The target is DNA topoisomerase (ATP-hydrolyzing).

Target sequence: MDISRASWVNTTHDWSGVIDADHLAQIRHSPAEFAPDGPWHLVLEVLAYAADEASSKGGGHSVVVLHPDGSVSVQDDGRGTDTRVDENGRSVKKPVMATKDLRFFDFPQVEVLPDGHPRRGMSVVAALSEWLAHTNRRLNGAWTQRYENGVPVTDLEPVEVDGTTGTLVHFRPDGSLGSVTVPAARDLSRLATVWPHLEVRVDDRRND

Starting minibinder sequence: MRIDPEVFFSHYDAGFARHQLERMVAYVKENGGSPERIENWLEVAKYAKEEFAADDPDFDYDAVIARFESLLRQ

Here is the predicted structure of the unmutated complex.
Amino acid sequence: MDISRASWVNTTHDWSGVIDADHLAQIRHSPAEFAPDGPWHLVLEVLAYAADEASSKGGGHSVVVLHPDGSVSVQDDGRGTDTRVDENGRSVKKPVMATKDLRFFDFPQVEVLPDGHPRRGMSVVAALSEWLAHTNRRLNGAWTQRYENGVPVTDLEPVEVDGTTGTLVHFRPDGSLGSVTVPAARDLSRLATVWPHLEVRVDDRRND
Amino acid sequence: MRIDPEVFFSHYDAGFARHQLERMVAYVKENGGSPERIENWLEVAKYAKEEFAADDPDFDYDAVIARFESLLRQ
Repeated sequence: MDISRASWVNTTHDWSGVIDADHLAQIRHSPAEFAPDGPWHLVLEVLAYAADEASSKGGGHSVVVLHPDGSVSVQDDGRGTDTRVDENGRSVKKPVMATKDLRFFDFPQVEVLPDGHPRRGMSVVAALSEWLAHTNRRLNGAWTQRYENGVPVTDLEPVEVDGTTGTLVHFRPDGSLGSVTVPAARDLSRLATVWPHLEVRVDDRRND
Repeated sequence: MRIDPEVFFSHYDAGFARHQLERMVAYVKENGGSPERIENWLEVAKYAKEEFAADDPDFDYDAVIARFESLLRQ
């Protein structure tokens, strides 16, 4: 008998049952700790997942777009996450930010992002964003979910497949964090040293 | 500190799972681990194999599992 599966709450559309409100509140009360040096750290938190995927599959690409409205999108070409269906044919929903990440289950060593600050995971990005849309594409299905201040505000909703795979994270950092400051070209080039399997391109459209 | 693998890997892809298993192996090689931690990480590795091996067939989940099983026999 798999005891860990028996203790796991089945997929629910009841956000109150799967949301760690104390975790989200802790992040939102401490933006300097969880977005050190500003919202570029949030971009790195998202890119780290693309980097894991690129490393495991022998290469990958990510495009960071800085939009005129102050939002950021990060798209990768990974394999995407599995979207399961339950016994009634409904999509199994597990909100990206609803569960604890490495920070709450304390790995005994800290993973550090390319900016020298601790990796804390995607829940930090959602909690410190006015809104976040997470879109995941696989060849057999694509799905999106919207969050506001880290709380899912939609169900997992279908998106038309387009023959690509990967994840798109599109978010608007809280205004209190300020505008994204893109690091100098030398610092961007260091991403390839830390993440040798991920090619990152930054497309700054804010002054177009 | 006991990790629930369904919570730990919820909402993540095979790349994340592989990365975390590699961190666990590297940690144990350098630092060892209590029997309680190794038992928990064995459970995590078995879950990760079940969930992600189809997406990441080139990763040797069985080697991770065997390593943790071997440490528990010592």

Every structure and outcome here is a computed prediction, not a laboratory measurement.

## Variant 1

What happens to binding when the binder changes methionine 24 to glutamine and aspartate 56 to glycine? Met24 rests against target Phe107, and Asp56 forms a salt bridge with target Arg79.

Result: Predicted binding deteriorates sharply, and the starting sequence remains the working design. No reliable bound arrangement emerges. A more polar side chain beside the aromatic ring, the missing charge, or both could be responsible.

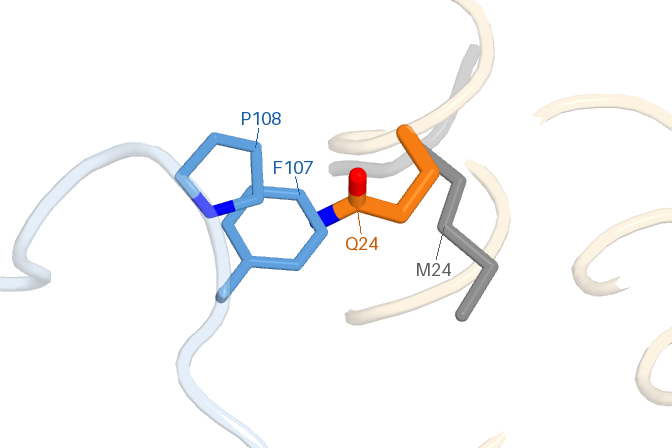
Methionine 24 to glutamine, overlaid on the earlier pose near target Phe107 and Pro108, with the old side chain gray, the new one orange and target residues blue. Each close-up shows one of several predicted models, with close polar atoms joined by dashes; the discussion ignores those that don't recur across predictions.

## Variant 2

Would phenylalanine 16 to glutamate and aspartate 55 to glutamate make the binder bind any differently? Phe16 lies against target Tyr49. Asp55 pairs with target Arg138, and its backbone hydrogen-bonds to target Arg79.

Result: Yes, it is predicted to bind far more weakly, with no dependable placement. Glutamate may be a poor replacement for a ring beside Tyr49, and the longer acid at 55 may misalign a salt bridge.

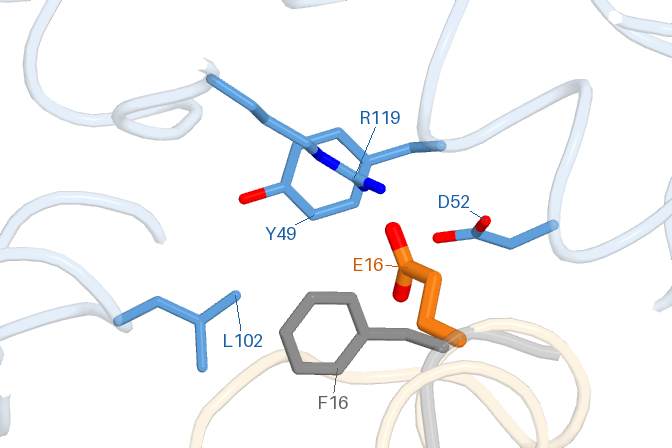
Phenylalanine 16 to glutamate, overlaid on the earlier pose near target Tyr49, Leu102 and Arg119.

## Variant 3

Could methionine 1 to leucine and aspartate 55 to glutamate cost the binder some grip? Met1 touches target Asp106, while Asp55 engages target Arg79 and Arg138.

Result: Yes, the modelled grip loosens greatly, leaving the new contacts uncertain. Both substitutions are conservative, but a second setback with Glu55 suggests that side-chain length matters there.

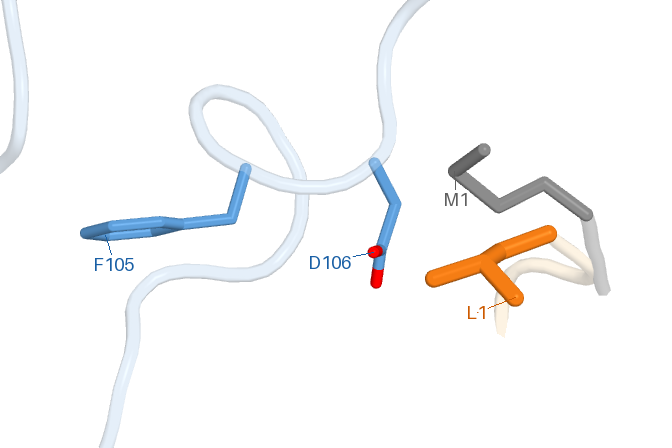
Methionine 1 to leucine, with target Phe105 and Asp106.

## Variant 4

Does the binder gain or lose affinity with glycine 15 to asparagine and arginine 23 to asparagine? The Gly15 backbone hydrogen-bonds to target Glu53. Arg23 lies against target Phe107, hydrogen-bonds to the target's Gln109 backbone and pairs with its Glu111.

Result: It loses much of its predicted affinity and cannot be placed reliably. Asparagine lacks arginine's reach and charge, and at 15 it may crowd a close backbone approach.

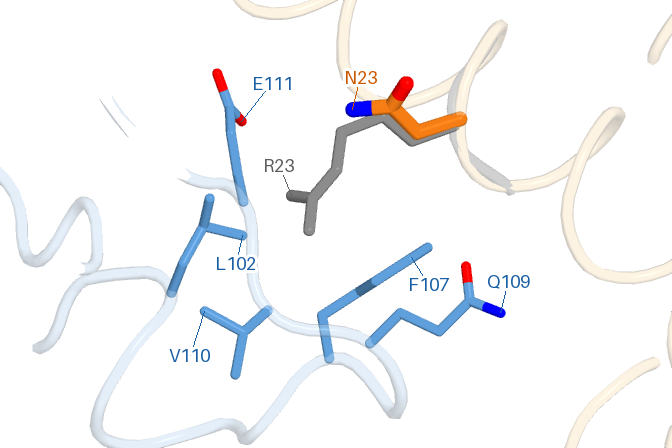
Arginine 23 to asparagine, overlaid on the earlier pose near target Phe107, Gln109 and Glu111.

## Variant 5

Does changing alanine 14 to glutamine and tryptophan 41 to valine hurt or help the binder? Ala14 only grazes target Glu53 and Arg79, whereas Trp41 sits against target Phe107 and Pro108.

Result: It hurts predicted binding badly, and no clear pose emerges. Valine probably cannot cover the nonpolar surface that tryptophan's broad ring does, though Gln14 may also contribute.

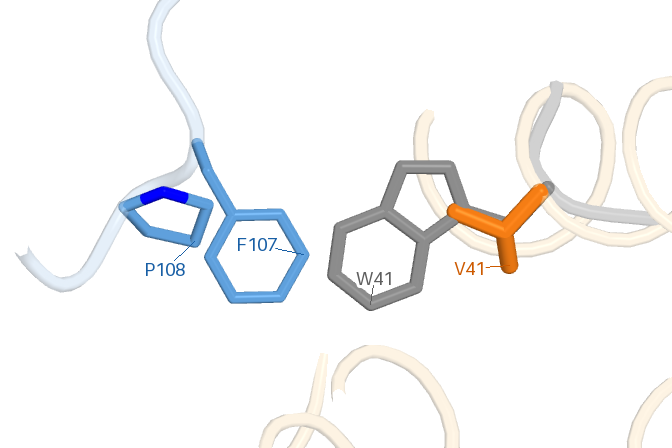
Tryptophan 41 to valine, overlaid on the earlier pose near target Phe107 and Pro108.

## Variant 6

What happens to binding with phenylalanine 8 to valine and glycine 15 to tyrosine? Binder Phe8 has no consistent target contact, and Gly15 bonds through its backbone to target Glu53.

Result: Binding is expected to deteriorate severely, and the bound geometry is unresolved. As with asparagine, there may be no room for a side chain at 15, though shrinking Phe8 could also matter.

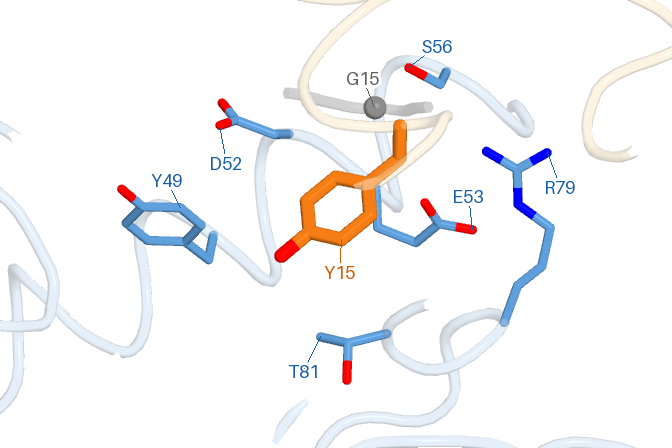
Glycine 15 to tyrosine, with target Tyr49, Asp52, Glu53 and Ser56.

## Variant 7

Would arginine 23 to glycine and glutamate 43 to arginine change how the binder holds on? Arg23 engages target Phe107, Gln109 and Glu111, while Glu43 has no lasting target partner.

Result: Yes, the computed hold is far weaker, with no trustworthy pose. Glycine removes the side chain behind those contacts and may destabilize the helix. The effect of reversing the charge at 43 cannot be separated out.

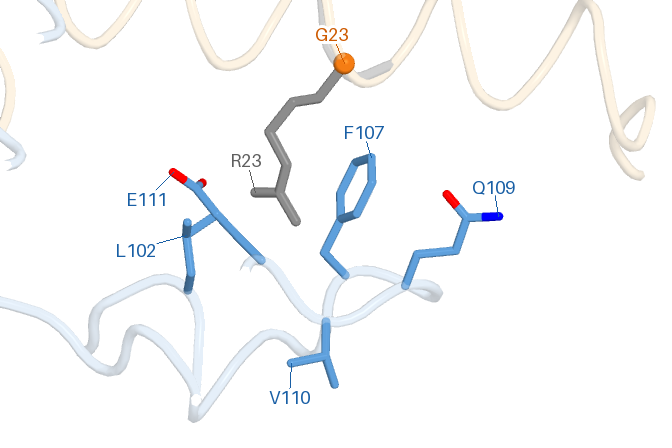
Arginine 23 to glycine, overlaid on the earlier pose near target Phe107, Gln109 and Glu111.

## Variant 8

Could aspartate 13 to serine and aspartate 56 to methionine cost the binder some grip? Asp13 sits against target Glu53, which is also negative, and Asp56 pairs with target Arg79.

Result: No, the predicted grip tightens, and both substitutions enter the working design. Ser13 hydrogen-bonds to target Glu53, while Met56 trades the salt bridge for contact with target Ser56. Replacing charge repulsion with a hydrogen bond is a plausible reason, although neither substitution is tested alone.

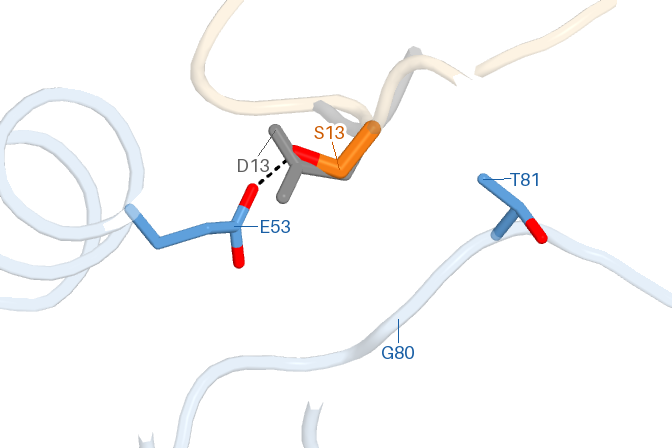
Aspartate 13 to serine, with target Glu53, Gly80 and Thr81.

## Variant 9

Is affinity gained or lost with serine 10 to alanine and glutamate 51 to aspartate? Binder Ser10 brushes target Pro95 and Val96, and Glu51 forms salt bridges with target Arg5 and Lys94.

Result: Predicted affinity is lost, so neither substitution is kept. Ala10 stays peripheral, and binder Ile3 and Val7 gain contact with target Leu102 and Thr99, respectively. Asp51 pairs with target Arg84 and Lys94 but lies near target Asp82, where repulsion may outweigh those gains.

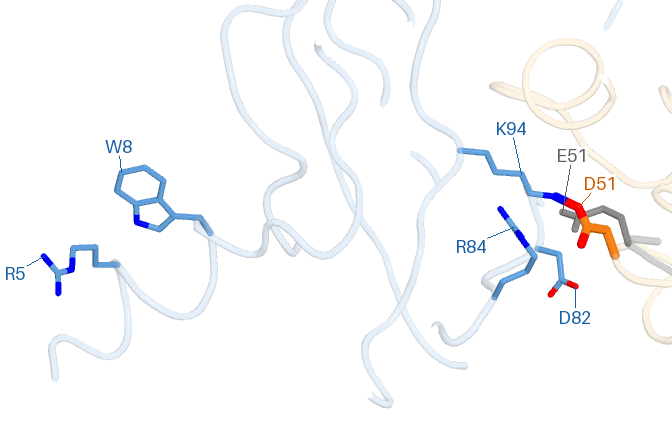
Glutamate 51 to aspartate, with target Arg5, Asp82, Arg84 and Lys94.

## Variant 10

Do tyrosine 27 to phenylalanine and glutamate 50 to methionine hurt or help the binder? Tyr27 rests on target Pro108. Glu50, paired with target Arg5 at the start, has no regular partner in the working design.

Result: They hurt modelled binding greatly. Phe27 meets target Pro108 and Gln109, Met50 finds no stable contact, and binder Met1 leaves target Asp106. These modest changes do not explain so large a loss.

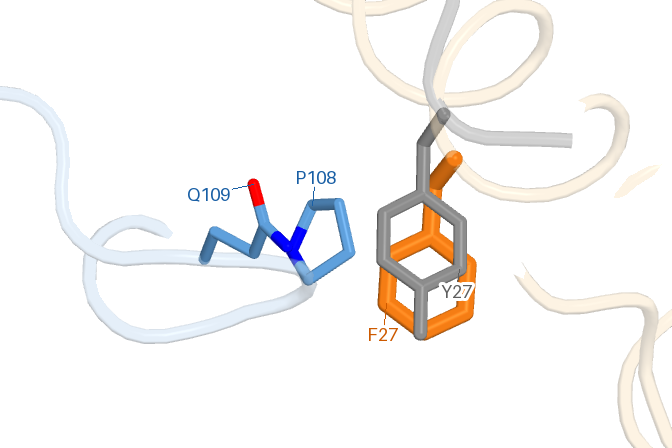
Tyrosine 27 to phenylalanine, with target Pro108 and Gln109.

## Variant 11

How does binding respond to arginine 23 to glutamate and glutamate 51 to proline? Binder Arg23 contacts target Phe107, Gln109 and Glu111, while Glu51 pairs with target Arg5 and Lys94.

Result: Predicted binding deteriorates steeply, and the binder's position is uncertain. Glu23 would likely repel target Glu111, while proline removes a charge and may distort its helix.

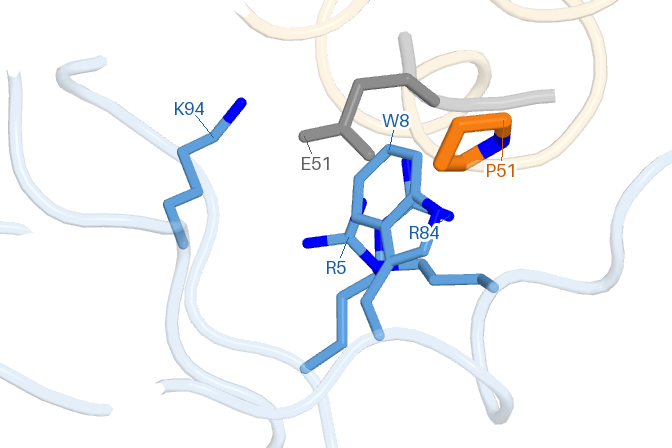
Glutamate 51 to proline, overlaid on the earlier pose near target Arg5, Arg84 and Lys94.

## Variant 12

Would glutamate 51 to aspartate and aspartate 55 to proline leave binding any different? Binder Glu51 forms salt bridges with target Arg5 and Lys94, as Asp55 does with target Arg138.

Result: Yes, computed binding is far weaker, without a convincing pose. Shortening one acid and replacing the other with helix-breaking proline may spoil the match to these positive target residues.

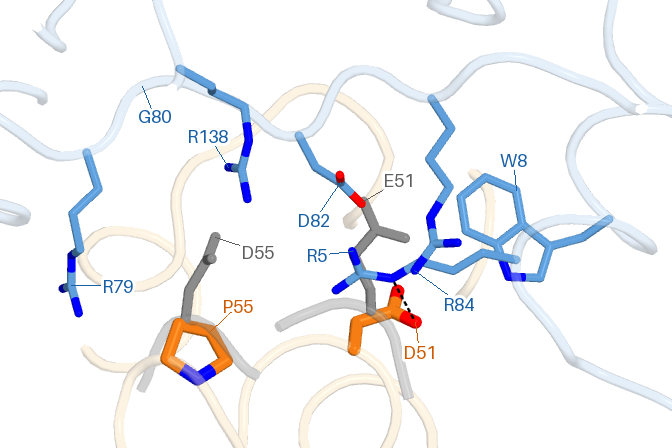
Glutamate 51 to aspartate and aspartate 55 to proline, with target Arg5, Arg79, Asp82, Arg84 and Arg138.

## Variant 13

Could serine 10 to alanine and tyrosine 12 to glycine loosen the binder's grip? Ser10 lightly touches target Pro95 and Val96, while Tyr12 lies against target Tyr49 and hydrogen-bonds to it.

Result: No, the modelled grip tightens, and the working design takes both substitutions. Ala10 skims target Lys93, Lys94 and Pro95, Gly12 just reaches target Thr81, and binder Val7 gains contact with target Thr99. The contacts do not readily explain the gain, though glycine may let the loop settle more comfortably. Since Ala10 is tolerated here, Asp51 looks the likelier liability in variant 9.

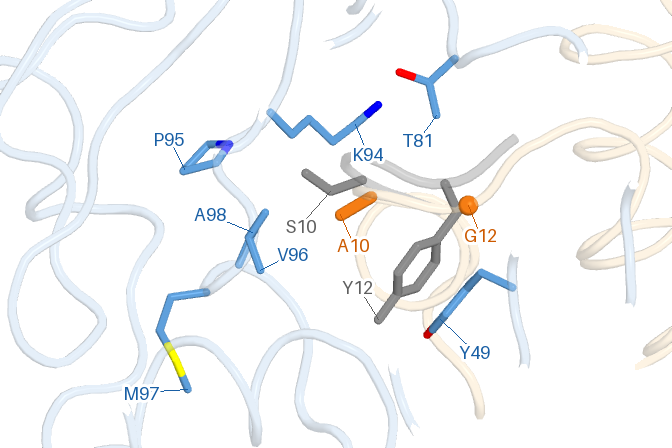
Tyrosine 12 to glycine and serine 10 to alanine, with target Tyr49, Thr81, Lys94 and Pro95.

## Variant 14

Does the binder gain or lose affinity with aspartate 4 to lysine and glutamate 50 to phenylalanine? Neither acid consistently touches the target in the working design.

Result: It loses a great deal of predicted affinity, and the pose shifts. Lys4 grazes target Val9, and Phe50 lies against target Arg5 and Trp8. Binder Ile3, Pro5 and Glu6 pick up target Leu102, Trp8 and Pro95, respectively. The added contacts may come at the expense of the overall fit.

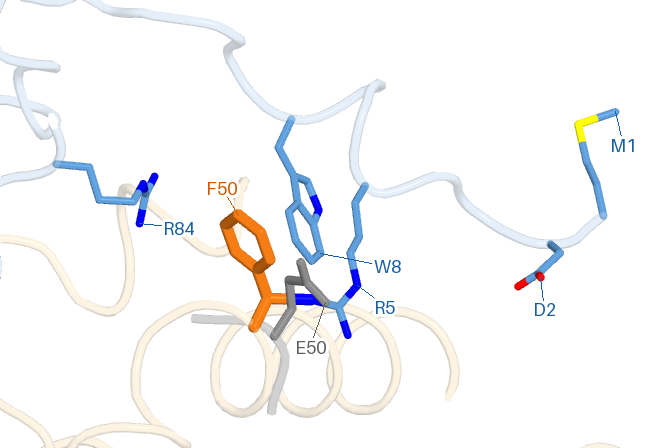
Glutamate 50 to phenylalanine, with target Arg5, Trp8 and Arg84.

## Variant 15

Do valine 44 to phenylalanine and methionine 56 to aspartate hurt or help the binder? Val44 makes no sustained target contact, and Met56 rests on target Ser56.

Result: They help predicted binding, and both are kept. Phe44 reaches target Phe105, and Asp56 restores the salt bridge to target Arg79. Binder Ser13 moves its hydrogen bond from target Glu53 to the target's Gly80 backbone, while binder Glu6 and Arg18 gain contact with target Pro95 and Ser56, respectively. Aromatic packing and charge pairing may both contribute.

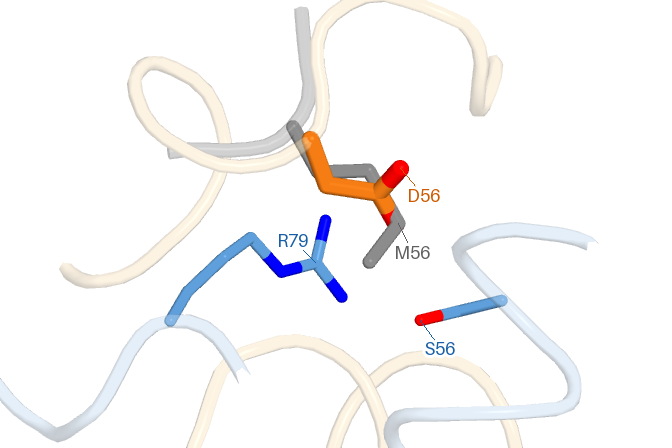
Methionine 56 to aspartate, with target Ser56 and Arg79.

## The design and its interface

Variant 15 is the best design overall, with far better predicted binding than the start. It carries serine 10 to alanine, tyrosine 12 to glycine, aspartate 13 to serine and valine 44 to phenylalanine.

Final sequence: MRIDPEVFFAHGSAGFARHQLERMVAYVKENGGSPERIENWLEFAKYAKEEFAADDPDFDYDAVIARFESLLRQ

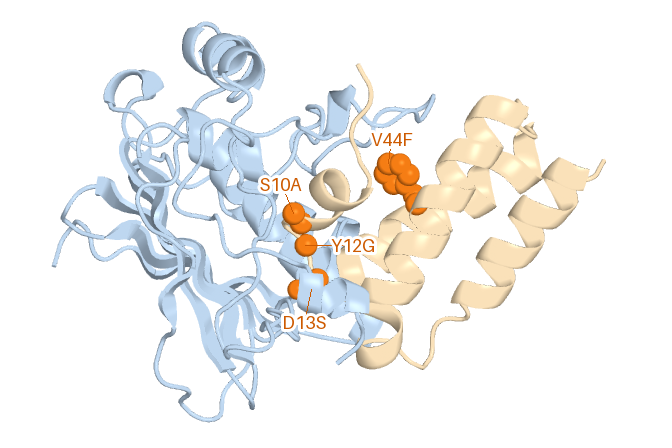
The whole final complex, with the target pale blue, the binder pale orange and side chains that differ from the start as orange spheres.

The predictions favor large nonpolar or aromatic side chains over the target loop bearing Phe105, Phe107 and Pro108, supplied by binder Met24, Tyr27, Trp41 and Phe44. Binder Ile3 and Phe8 extend this cover, and Phe16 lies against target Tyr49 and Leu102. They also favor a long, positive Arg23 near target Glu111, and acids at binder positions 51, 55 and 56 facing target Arg84, Arg138 and Arg79, respectively. Near target Glu53, they favor small, uncharged residues in the stretch holding binder Gly12, Ser13 and Gly15.

Because substitutions come in pairs, advice on any one position is an inference. In the binder, the predictions argue against negative charge at 13, 16 or 23, bulk at 15, smaller side chains at 23 or 41, nonpolar replacements for Glu50, and proline or a different acid length at 51 or 55.